The starting design is an 80-residue minibinder that lays two helices against a mostly helical stretch of the chaperone modulatory protein CbpM from Saezia sanguinis.

Target sequence: MNKTTVSATLISTTDPVNADDLAHLCGVQRDWVIRVVEVGILQPMQNTDISQWQFVSQDIARALEARRLEHLLNTNLDAVAMLMELSQEIRRLKSLLQTHGLPY

Starting design: MSEELKEFKAMYKKAKRRSKMLKEFIDEKKKNAKSEEDEEAIKRLEELYKLAMKLMAKLKILIEKMEEEEEEEEEEEEEN

The binder's first helix runs along the target from H100 to L73, while its second covers L83, L86, I90 and L93 and reaches the terminal Y104. All structures and binding outcomes here are computed predictions, not measurements. Each round mutates the template, the best design so far, and is judged against it.

## Round 1: positions 11 and 19

The mutations are M to V at position 11 and S to Y at position 19. In the first helix, M11 rests against the target's R92, L93 and L96, while S19 grazes L86. Predicted binding is much weaker, and both are dropped. No reliable bound arrangement emerges, so lost reach at 11 and added bulk at 19 are equally plausible causes.

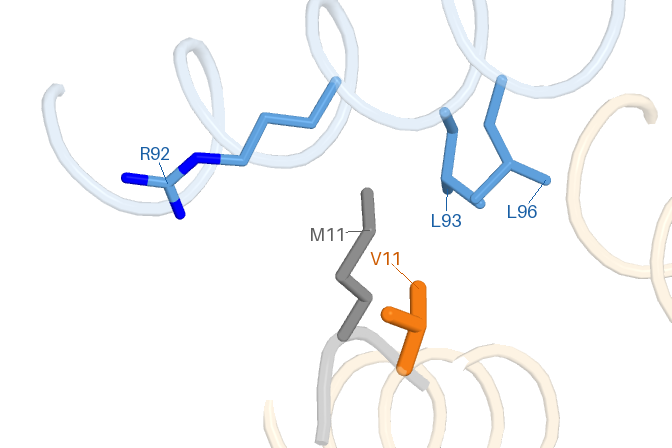
M to V at position 11 beside the target's R92, L93 and L96, with the old side chain gray, the new one orange and target residues blue. In every panel, a dashed line is a polar contact in that particular model; the text goes by what most predictions agree on, which may be fewer bonds.

## Round 2: position 18

The mutation is R to L at position 18, where arginine lies against the target's E85, L86 and E89 and forms a salt bridge with E85. It is predicted to strengthen binding greatly and enters the template. Leucine keeps contact with E85 and L86, while the binder's K14 now pairs with both glutamates. The likely benefit is a division of labour, with leucine covering the nonpolar surface and lysine meeting the charges.

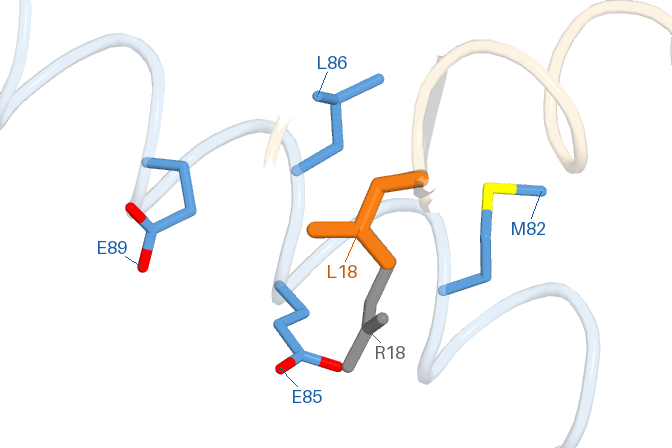
R to L at position 18, near the target's E85, L86 and E89.

## Round 3: positions 38 and 59

Two mutations fall in the second helix: D to N at position 38, which has no lasting target contact, and L to V at position 59, which touches the target's L93. The pair is expected to help and is carried forward. V59 meets both L93 and L97, the binder's L55 gives up L97, and N38 stays clear of the target. Better packing or removal of a negative charge could be responsible.

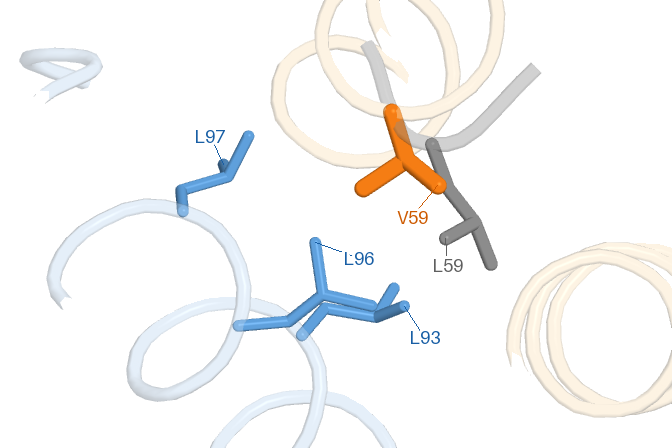
L to V at position 59, with the target's L93, L96 and L97.

## Round 4: positions 4 and 15

This round combines E to R at position 4 with A to M at position 15. E4 skims the target's H100, and A15 sits just at the edge of L86, E89 and L93. Predicted binding is weaker, so the template stands. R4 hydrogen-bonds to H100 and M15 reaches L86, E89 and I90, but the binder's A52 loses I90 and K58 loses L97. Methionine may wedge the second helix away, though its effect is not isolated.

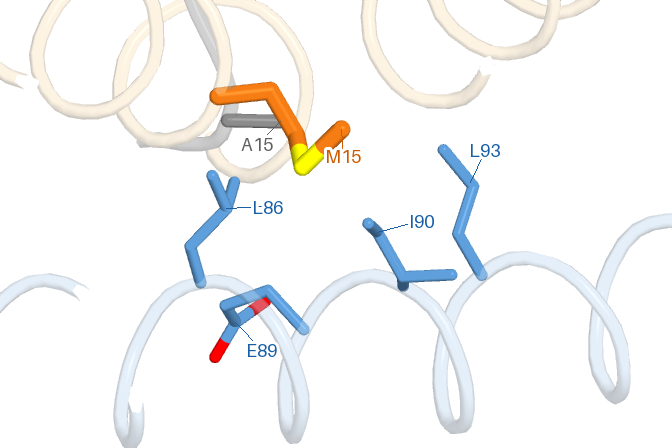
A to M at position 15, among the target's L86, E89, I90 and L93.

## Round 5: position 25

The mutation F to L at position 25 replaces a ring that touches the target's T75, A79 and M82. Predicted binding is essentially unchanged, and the template keeps phenylalanine. Leucine trades T75 for L83 while retaining the other two, suggesting that this patch needs nonpolar cover but not an aromatic ring.

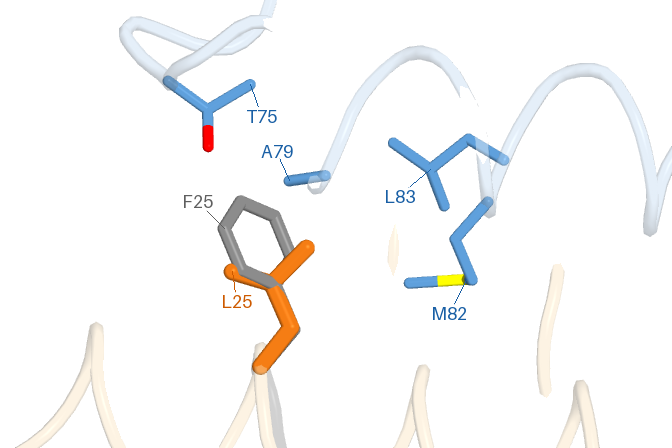
F to L at position 25, with the target's T75, A79, M82 and L83.

## Round 6: position 37

E to K at position 37 reverses the charge of a second-helix residue that makes no regular contact with the target. It is expected neither to help nor to hurt, and is set aside. Lysine touches the target's N74 and hydrogen-bonds to the backbone of H71, while the binder's F25 loses T75. Polar contacts at this margin may offer little over contact with water.

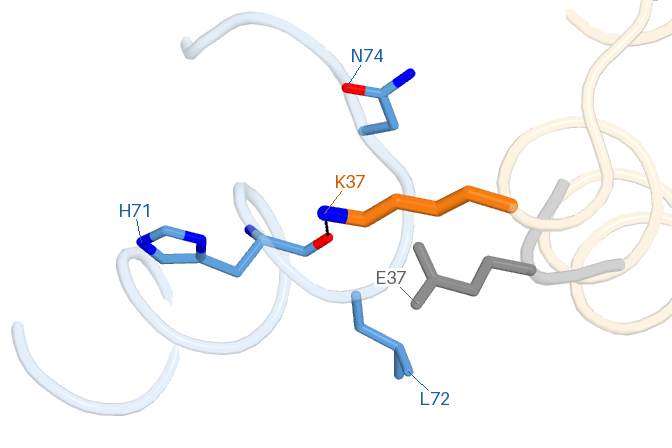
E to K at position 37, near the target's H71, L72 and N74.

## Round 7: positions 11 and 48

M to R at position 11 accompanies L to S at position 48. Methionine covers the target's R92, L93 and L96, and leucine covers L86 and I90. Together they are predicted to weaken binding and are discarded. R11 gains a salt bridge with E89 but loses L93 and sits near the like-charged R92, while S48 only brushes I90. Both give up hydrophobic contact, probably more than the salt bridge repays.

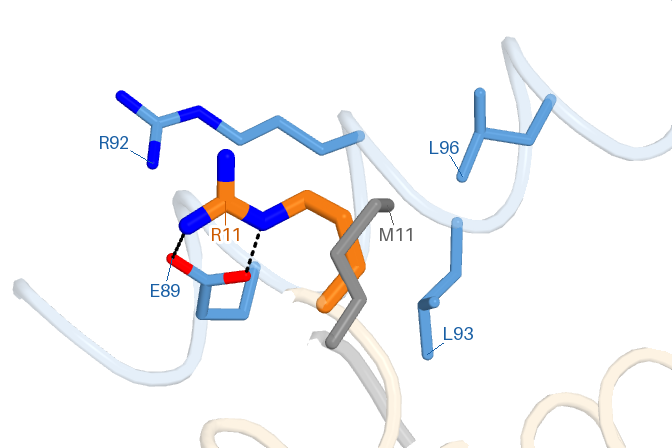
M to R at position 11, with the target's E89, R92, L93 and L96.

## Round 8: position 8

The mutation is F to L at position 8, whose ring lies against the target's L96 and H100. It is expected to hurt considerably and is not kept. Leucine retains only L96, and the binder's L55 loses L93. The broad ring seems necessary to span both target residues.

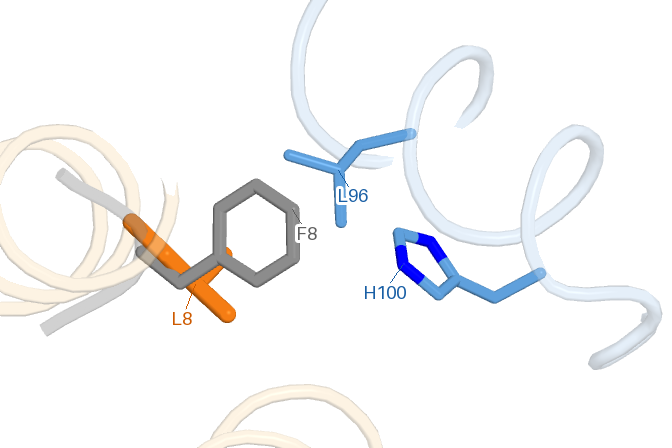
F to L at position 8, beside the target's L96 and H100.

## Round 9: position 15

A to R at position 15 alters the small residue bordering the target's L86, E89 and L93. Predicted binding falls sharply, and alanine stays. The model cannot settle on a complex. Although E89 offers an opposite charge, there is probably too little room here for arginine.

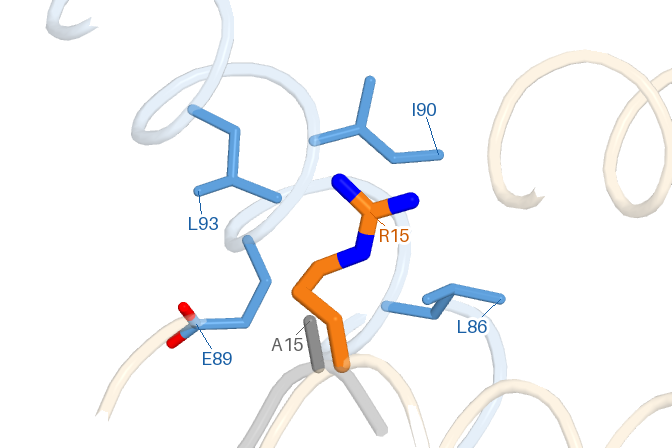
A to R at position 15, with the target's L86, E89, I90 and L93.

## Round 10: position 14

The mutation K to G at position 14 removes a side chain that bridges the target's E85 and E89, close to R92. Predicted binding is far weaker, leaving the template unchanged. Glycine makes no lasting contact, although the binder's R17 picks up E85. One substitute salt bridge apparently cannot compensate, and glycine may also loosen the helix.

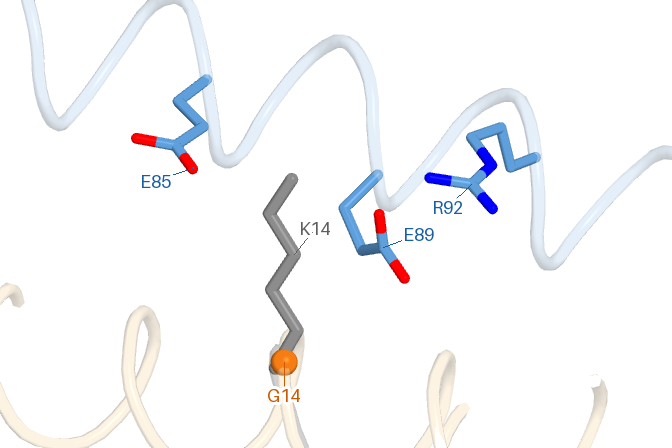
K to G at position 14, facing the target's E85, E89 and R92.

## Round 11: positions 14, 15 and 22

The mutations are K to P at position 14, A to E at position 15 and L to E at position 22. K14 pairs with the target's E85 and E89, A15 lies just off L86, E89 and L93, and L22 touches L86. The set is predicted to weaken binding severely and is dropped. The binder shifts, none of the new residues holds a contact, and its M11 leaves L93 and L96. Proline may distort the helix, and the glutamates probably suit neither the leucines nor the acidic residues opposite.

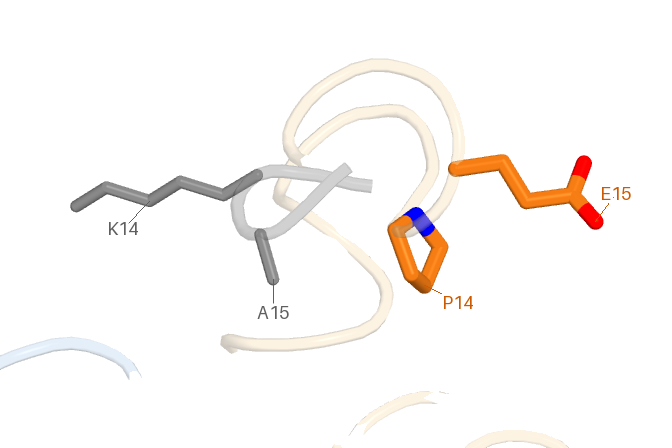
K to P at position 14 and A to E at position 15, with the old binder laid onto the new pose and no target residue close enough to draw.

## Round 12: positions 14, 54 and 72

This variant carries K to A at position 14, K to R at position 54 and E to I at position 72. K14 bridges the target's E85 and E89, K54 grazes Y104, and the binder's E72 makes no stable contact. The combination is expected to hurt greatly and is not adopted. A14 touches E89 without any charge pairing, while the other two sites interact much as before. Since alanine favors helices, the lost salt bridges are a likelier cause than a loosened backbone, though the other mutations may contribute.

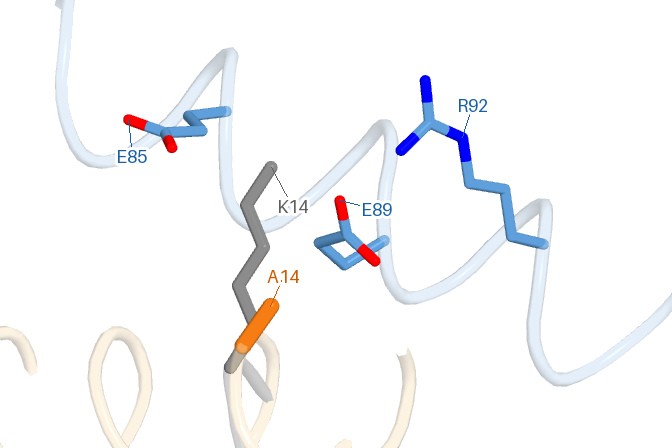
K to A at position 14, with the target's E85, E89 and R92.

## Round 13: positions 8, 18 and 29

Here the mutations are F to M at position 8, L to V at position 18 and K to E at position 29. F8 meets the target's L96 and H100, L18 meets E85 and L86, and K29 hydrogen-bonds to the backbone of L73. Predicted binding is much weaker, and none is retained. V18 keeps both partners, but M8 loses H100, as leucine did, and E29 disengages. Losses at both ends of the helix could explain the result.

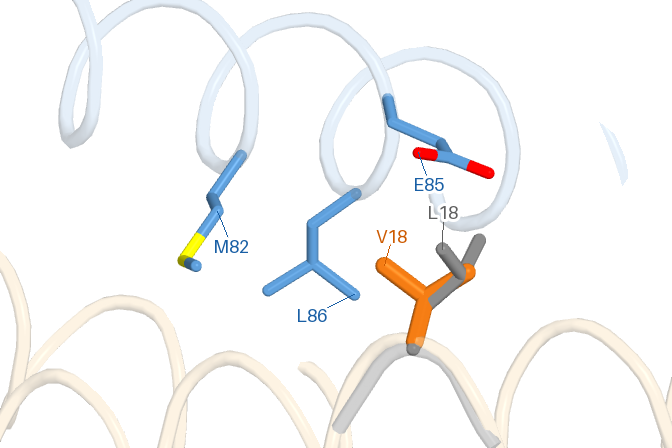
L to V at position 18 near the target's M82, E85 and L86, with the old binder laid onto the new pose.

## Round 14: positions 14, 15 and 22

The mutations are K to V at position 14, A to L at position 15 and L to R at position 22. The original lysine pairs with the target's E85 and E89, while alanine borders L86 and leucine rests on it. A large loss of binding is predicted, so the template stands. No dependable pose is found. Missing salt bridges, crowding at 15 and a charge beside L86 could each contribute.

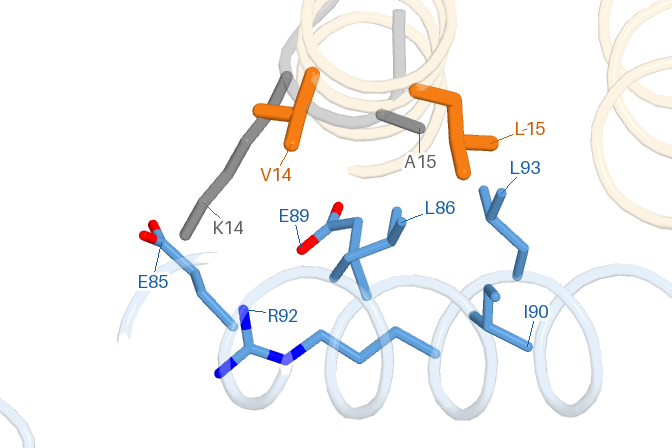
K to V at position 14 and A to L at position 15 near the target's E85, L86 and E89, with the variant laid onto the earlier design's pose.

## Round 15: positions 45 and 62

L to V at position 45 is paired with L to V at position 62. In the second helix, L45 contacts the target's L73 and L83, and L62 contacts H100 and L102. The pair is predicted to weaken binding markedly and is discarded. Both valines keep those partners, so their contacts do not explain the drop. The binder's L48 loses L86, however, and shorter, β-branched side chains may support the helix and its fit less well.

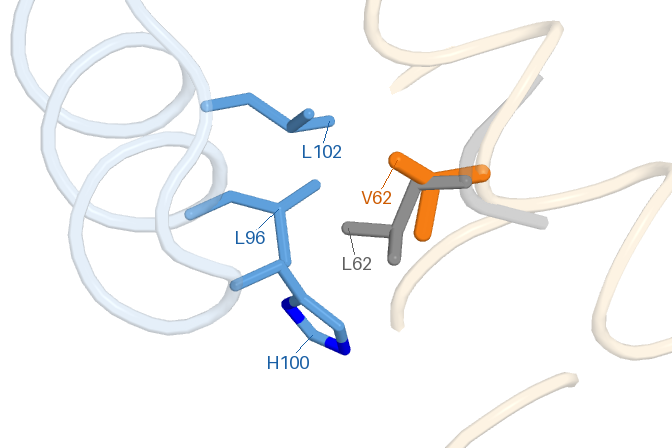
L to V at position 62, with the target's L96, H100 and L102.

## Round 16: positions 15, 21 and 25

This round makes A to S at position 15, M to Q at position 21 and F to L at position 25. A15 skims the target's L86, E89 and L93, M21 touches M82, and F25 covers T75, A79 and M82. Predicted binding is stronger, and all three join the template. S15 and Q21 keep the same neighbors, L25 exchanges T75 for L83, and the binder's K29 adds a hydrogen bond to the backbone of N74. The position 25 mutation alone brought these new contacts without a gain, so the benefit presumably involves serine or glutamine, for reasons the contacts do not reveal.

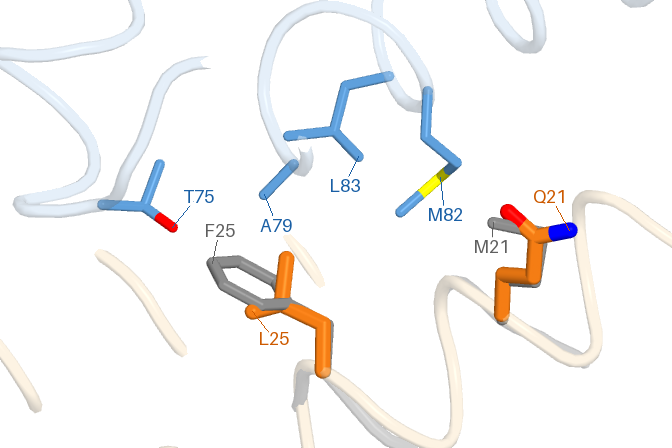
F to L at position 25 and M to Q at position 21, with the target's T75, A79, M82 and L83.

## Round 17: positions 52 and 58

The mutations are A to L at position 52 and K to Q at position 58. A52 touches the target's I90, while K58 lies against L97 and Y104 and hydrogen-bonds to the backbone of P103. Predicted binding stays about level, and neither is carried forward. L52 contacts L86 instead, and Q58 keeps L97 and the hydrogen bond while the binder's K54 takes over Y104. These exchanges appear to balance.

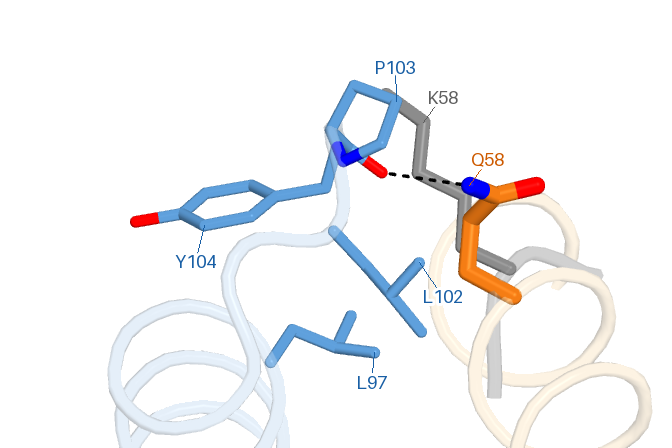
K to Q at position 58, with the target's L97, P103 and Y104.

## Round 18: position 29

K to A at position 29 shortens a side chain that hydrogen-bonds to the target's backbone at L73 and N74. It is expected to hurt substantially, and lysine stays. Alanine no longer reaches the target, the binder's A41 and R44 lose L73, and R44 also loses L72. The lysine probably anchors this end of the interface for both helices.

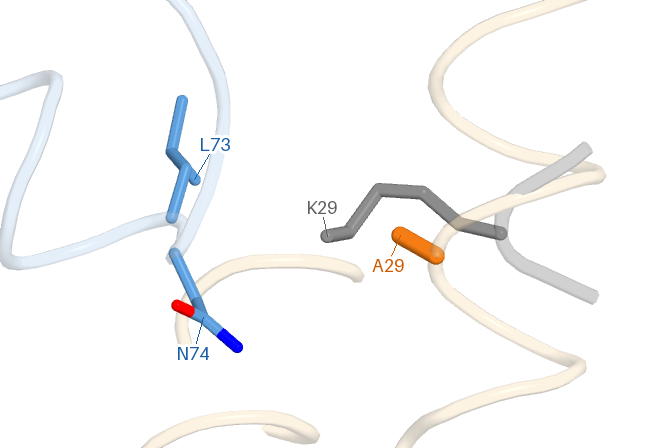
K to A at position 29, beside the target's L73 and N74.

## What the predictions favor

The best design is the template from round 16, with S15, L18, Q21, L25, N38 and V59. Its modelled interface is confident, and its predicted binding is far stronger than that of the starting design.

Final design: MSEELKEFKAMYKKSKRLSKQLKELIDEKKKNAKSEENEEAIKRLEELYKLAMKLMAKVKILIEKMEEEEEEEEEEEEEN

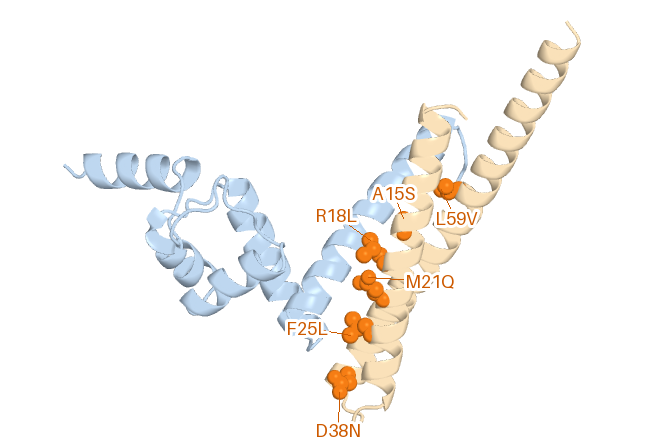
The final complex, with the target pale blue, the binder pale orange and side chains that differ from the start as orange spheres.

The predictions favor a hydrophobic binder face held in place by two lysines. K14 pairs with the target's E85 and E89, and K29 bonds to its backbone at L73 and N74. Between them, leucine at binder position 18 suits the target's L86, and either leucine or phenylalanine serves at 25. Near the target's L96 and H100, the aromatic ring at position 8 is preferred. Binder residues M11, L22, L45, L48, L55, V59 and L62 complete the nonpolar face, although none was changed on its own. Position 15 appears to need a small residue, alanine or serine.

The changes to avoid are removing either lysine, adding bulk at 15, replacing the ring at 8 and, less certainly, shortening the hydrophobic residues at 11, 45, 48 and 62 or putting polar groups at 11, 22 and 48. Extra polar contacts at the margin, as at position 37, bring no predicted gain.